Interviewer: A glutamate sits on a strand at this site, bringing a negative charge to a patch of valines and isoleucines. The target is a bacterial cupin type-2 domain-containing protein: MTDSIYPDLIKNLPDADIPYKGVRGKILQGENHQVIFFDIDPIGEVPAHTHGEQWGIVIEGEMHLIIGGEKKILTKGDRYHIPKGVVHSAVFKTRFFAVDIFEDKDRYKPRKK

The binder is an antibody Fv, starting as: VH: QVQLQESGPGLVKPSETLSLTCTVSGFKITEGYWHWVRQAPGKGLEWLGVIYGKESTKYNTPFTSRLTISVDTSKNQFSLKLSSVTAADTAVYYCARQGMFSFDHWGQGTLVTVSS VL: EIVLTQSPDFQSVTPKEKVTITCRASQSIYDDLHWYQQKPDQSPKLLIKHASTLESGIPSRFSGSGSGTDFTLTINSLEAEDAATYYCQQTEGLKSTFGQGTKLEIK

How do they meet?

Designer: All structures and binding effects here are computed, not measured. Numbering is sequential along each chain; H: and L: mark the heavy and light chains, and unprefixed residues are the target's. That glutamate, E45, pairs with L:K49. H:Y33, H:M100 and H:F101 cover a surface including I66, V87 and V91, while L:D31 and L:D32 meet target lysines.

Interviewer: What does H:Y52W, in CDR-H2, do?

Designer: It scores level with the start, which remains the running best. Tyrosine lies against G68 and G69. The larger tryptophan also reaches V87, but H:K58 stops resting on G69.

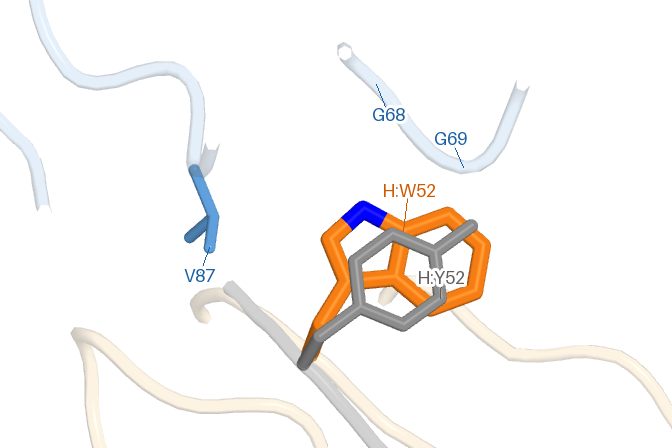
H:Y52W beside G68, G69 and V87, with the old side chain gray, the new orange and target residues blue. Here and below, any dashes link polar atoms that lie close in one sampled model; the text follows the consensus of the predictions, so the two can differ.

Interviewer: And H:Y33S, L:D32Q and L:G93L together, in CDR-H1, L1 and L3?

Designer: Predicted affinity decreases sharply, and the mutant cannot be placed reliably. It gives up a tyrosine touching A48, I66, V87 and S89, removes the charge paired with K71 and K93, and adds bulk near I66. Any of these could be responsible.

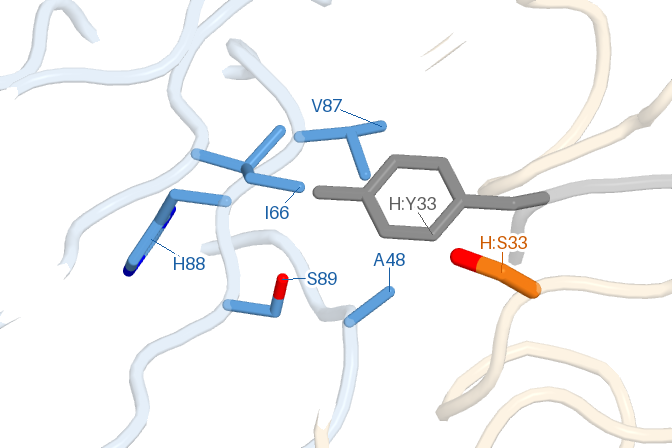
H:Y33S with A48, I66, V87, H88 and S89.

Interviewer: What about L:G93Y alone?

Designer: It scores far below the start. The glycine only grazes I66 and K71, and the mutant has no dependable modelled pose. There may be no room for a ring, or the loop may need glycine's flexibility.

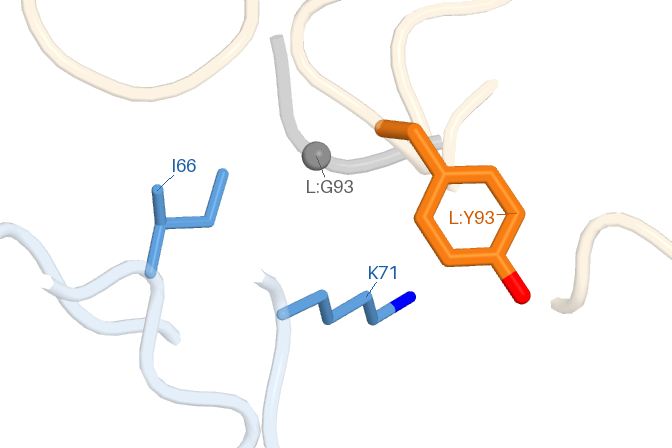
L:G93Y with I66 and K71.

Interviewer: How about H:T30I in CDR-H1, H:M100K in CDR-H3 and the framework replacement L:K49Y?

Designer: They are predicted to weaken binding greatly, leaving the pose uncertain. H:T30 only brushes T50 and V87. Likelier causes are losing the L:K49 salt bridge to E45 or putting a charge where methionine meets V46, P47 and V91, but neither is isolated.

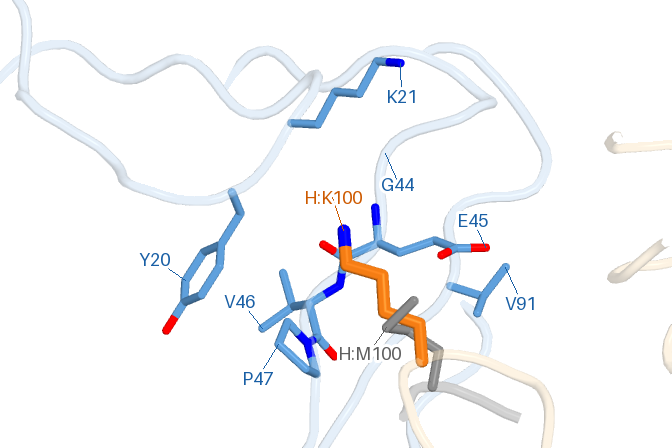
H:M100K, laid onto the earlier design's pose, near E45, V46, P47 and V91.

Interviewer: What happens with H:E31Q, in CDR-H1?

Designer: Predicted affinity decreases. Glutamate rests against T50 and hydrogen-bonds to it, whereas glutamine only skims A48, H49 and T50. That looser contact seems to outweigh gains elsewhere with H64 and K93.

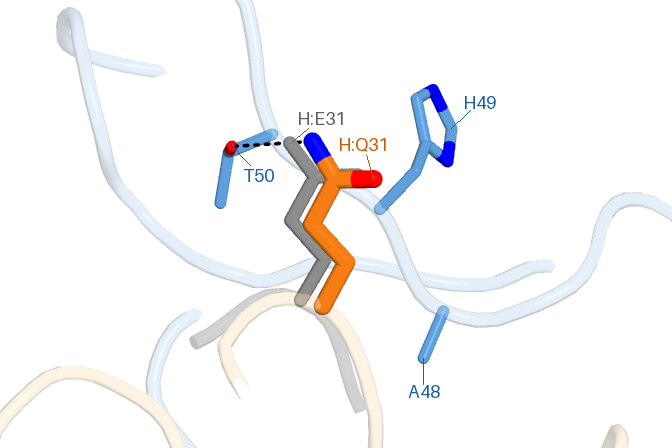
H:E31Q with A48, H49 and T50.

Interviewer: And H:G53L, L:Y30W and L:L94Y, across CDR-H2, L1 and L3?

Designer: This mutant scores far below the start, with no trustworthy pose. Originally the glycine lies near V87, the tyrosine against H64 and I73, and the leucine against I66 and G69. Every replacement adds bulk, so crowding is plausible.

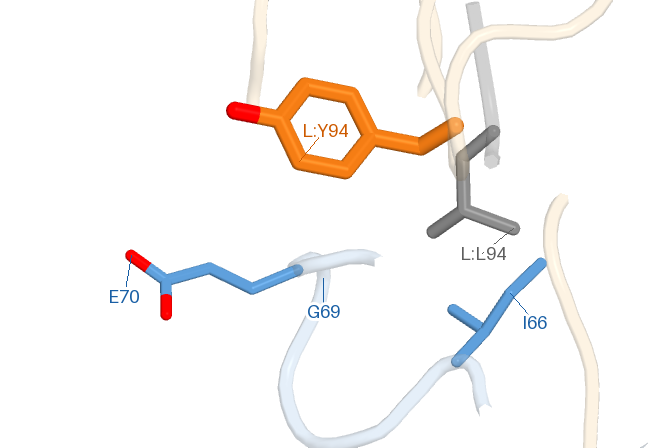
L:L94Y with I66, G69 and E70.

Interviewer: What does H:M100T do?

Designer: It is predicted to strengthen binding and becomes the running best. Methionine lies across E45, V46, P47 and V91. Threonine keeps P47, hydrogen-bonds to E45 and makes a backbone hydrogen bond with S89, while H:F101 gains H64. A short hydroxyl side chain appears to suit this partly polar spot.

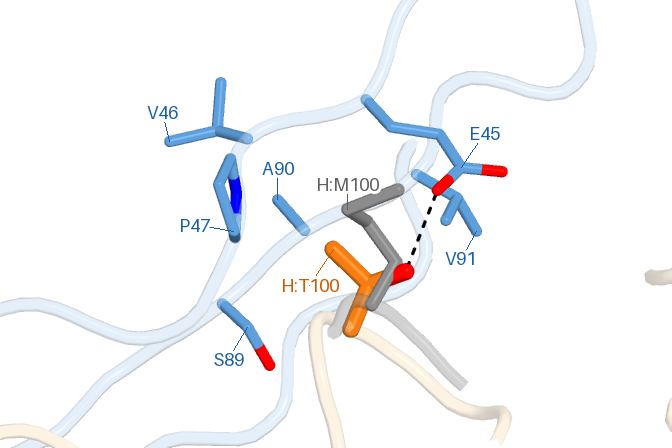
H:M100T with E45, P47, S89 and V91.

Interviewer: How does H:Y52W fare on that background?

Designer: Predicted affinity is about unchanged, so it is not kept. Tryptophan again adds V87, while H:K58 trades packing against G69 for a hydrogen bond to its backbone.

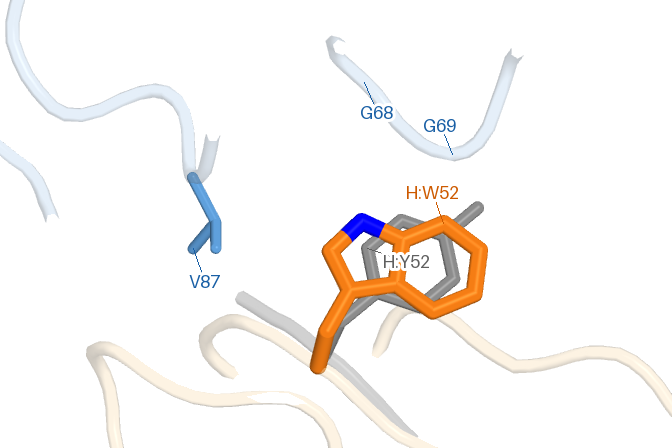
H:Y52W with G68, G69 and V87.

Interviewer: And H:Y52W combined with L:L94V and the CDR-H1 replacement H:G32S?

Designer: That mutant scores above the running best, and all three carry forward. Tryptophan reaches V87, valine gives up I66 but gains a backbone-to-backbone hydrogen bond with G69, and serine, like glycine, hardly meets A48 or V87. H:Y33 shifts its hydrogen bonding from S89 to the V87 backbone, and H:E31 bonds to the T50 backbone. The loops may settle differently, but no single replacement can take the credit.

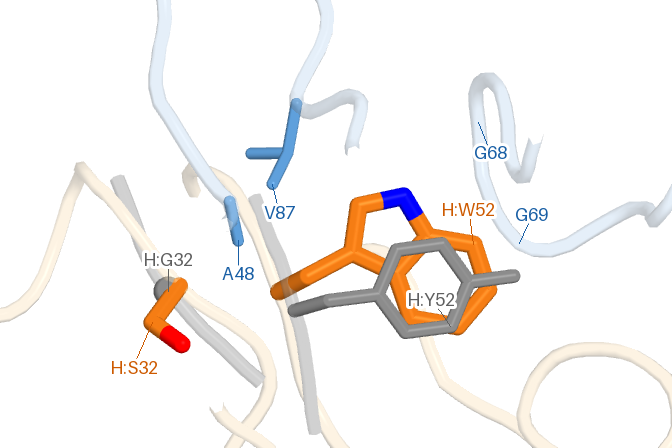
H:Y52W and H:G32S with A48, G68, G69 and V87.

Interviewer: What about H:F27Y and H:T30V in CDR-H1, with L:V94T?

Designer: They score level with the running best and are left out. The new tyrosine and threonine hydrogen-bond to the backbones of A48 and G69 respectively, and H:V30 stays peripheral. H:E31 loses a hydrogen bond to T50, possibly offsetting any gain.

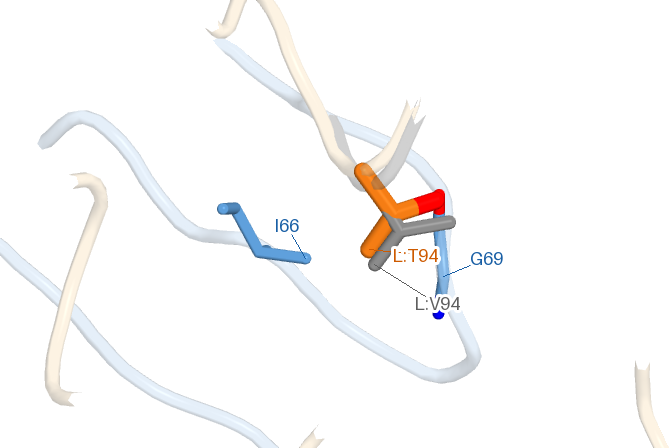
L:V94T with I66 and G69.

Interviewer: And H:S56G, in CDR-H2?

Designer: Predicted affinity increases, making this the running best. Neither residue touches the target steadily, so direct contacts do not explain it. H:Y33 now meets G68 and hydrogen-bonds to its backbone; perhaps glycine lets the neighbouring loops adjust.

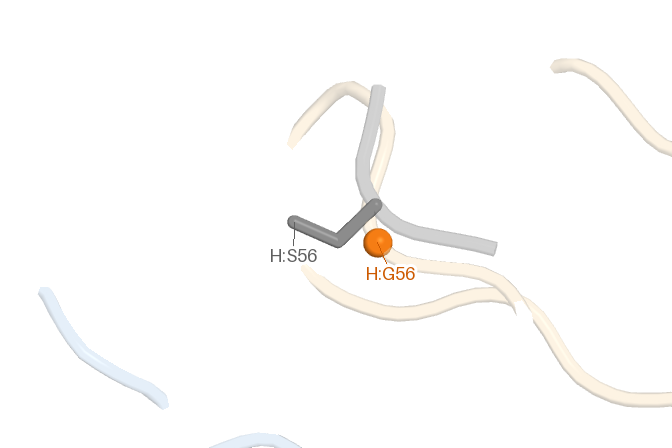
H:S56G, with no target residue close enough to draw.

Interviewer: What does the charge reversal H:E31R do?

Designer: Predicted binding holds steady, and glutamate stays. Both residues lean on T50 and bond backbone to backbone with H49. Given that glutamine loosens the T50 contact on the starting background, that contact may matter more than charge.

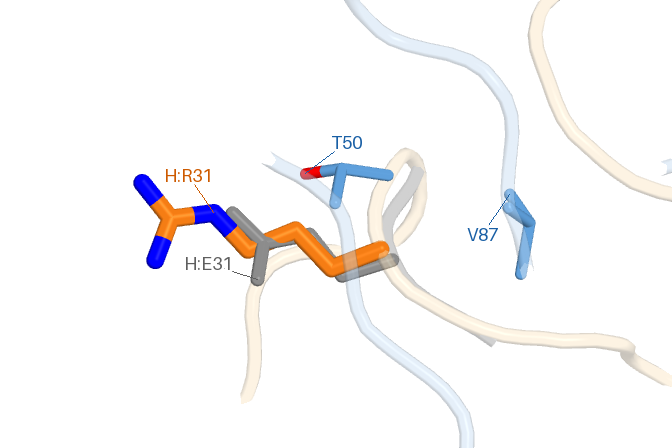
H:E31R with T50 and V87.

Interviewer: How about L:T53M, in CDR-L2?

Designer: It scores alongside the running best and is not adopted. Threonine scarcely reaches I43, while methionine lies against I43 and E45. L:H50 also bonds to E45, but H:F101 loses A90. Extra contact at this edge brings no evident benefit.

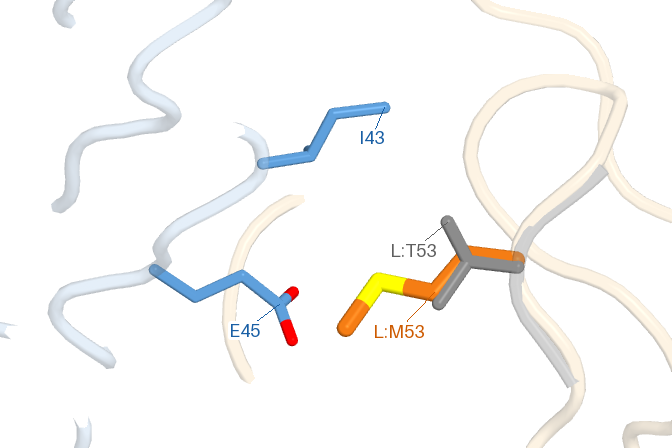
L:T53M with I43 and E45.

Interviewer: And H:T100E?

Designer: It is predicted to weaken binding. The backbone bond with S89 survives, but threonine's hydrogen bond to E45 gives way to a negative charge beside that glutamate, which probably repels it. The salt bridge between H:K58 and E70 also disappears.

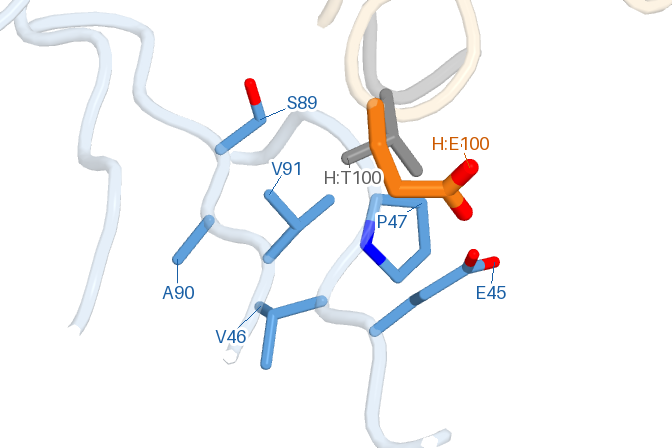
H:T100E with E45, P47, S89 and V91.

Interviewer: What of H:W52M, H:F101M and L:H50R, in CDR-H2, H3 and L2?

Designer: The mutant scores below the running best. H:M52 keeps only G69, H:M101 keeps I66 and V91 but loses H64, K71 and A90, and H:Y33 sheds much of its packing. Arginine adds a salt bridge to E45, apparently too little to compensate, though the individual effects cannot be separated.

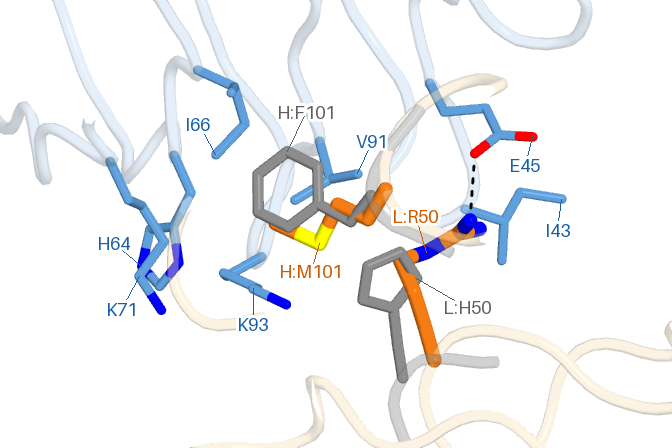
H:F101M and L:H50R with E45, H64, I66, K71 and V91.

Interviewer: And H:F101T alone?

Designer: Predicted affinity is essentially unchanged, and phenylalanine stays. The ring spans H64, I66, K71, A90 and V91, while threonine merely brushes I66 and V91. L:D32 regains a salt bridge to K93, but the contacts do not fully explain this tolerance.

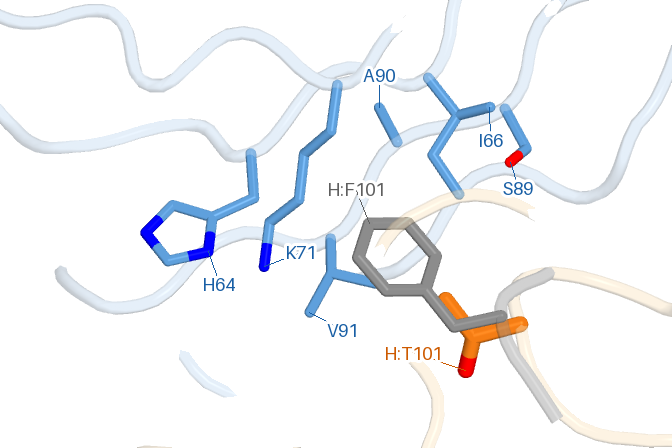
H:F101T with H64, I66, K71, A90 and V91.

Interviewer: What does L:H50F do?

Designer: It scores about even with the running best, so histidine remains. Either ring rests on V91. Phenylalanine also touches E45, while H:F101 loses A90.

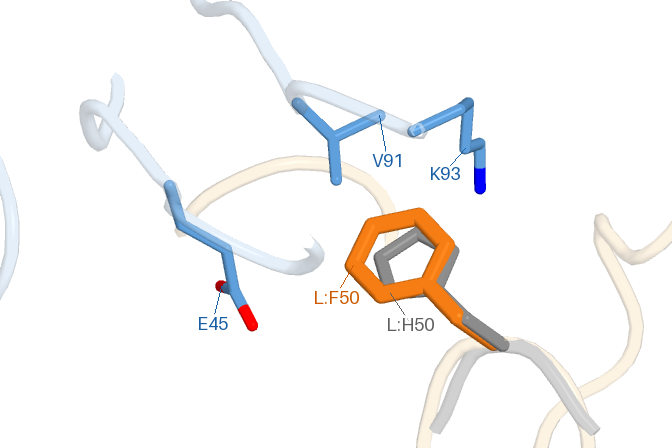
L:H50F with E45, V91 and K93.

Interviewer: Which design ranks highest overall?

Designer: The one carrying H:G32S, H:Y52W, H:S56G, H:M100T and L:L94V. It scores far above the start, and its interface is modelled with confidence. Its sequence is: VH: QVQLQESGPGLVKPSETLSLTCTVSGFKITESYWHWVRQAPGKGLEWLGVIWGKEGTKYNTPFTSRLTISVDTSKNQFSLKLSSVTAADTAVYYCARQGTFSFDHWGQGTLVTVSS VL: EIVLTQSPDFQSVTPKEKVTITCRASQSIYDDLHWYQQKPDQSPKLLIKHASTLESGIPSRFSGSGSGTDFTLTINSLEAEDAATYYCQQTEGVKSTFGQGTKLEIK

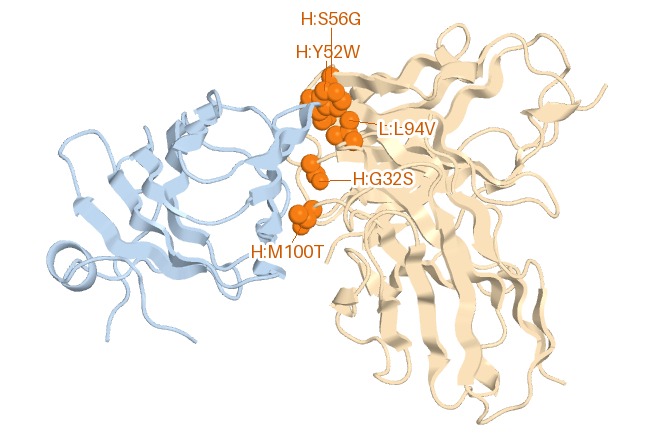
The final complex, with the target pale blue, the binder pale orange and side chains that differ from the start as orange spheres.

Interviewer: So what does this target want from a binder?

Designer: The predictions favor a small hydrogen-bond donor, threonine, at H:100 facing E45, and glycine at H:56 and L:93. They favor H:W52 over G68, G69 and V87 when it comes with H:S32 and L:V94; alone it is neutral. The best model also has the aromatic H:Y33 across A48, I66, G68 and V87, and complementary charges: L:K49 with E45, H:K58 with E70, L:D32 with K71 and L:D31 with K93. Their separate contributions are untested.

There is latitude for glutamate or arginine at H:31, phenylalanine or threonine at H:101, and histidine or phenylalanine at L:50. The predictions disfavor an acid at H:100, glutamine at H:31 and a bulky ring at L:93. Less certainly, since the evidence comes from combined replacements, they argue against removing H:Y33 or the salt bridges, and against enlarging several interface residues at once.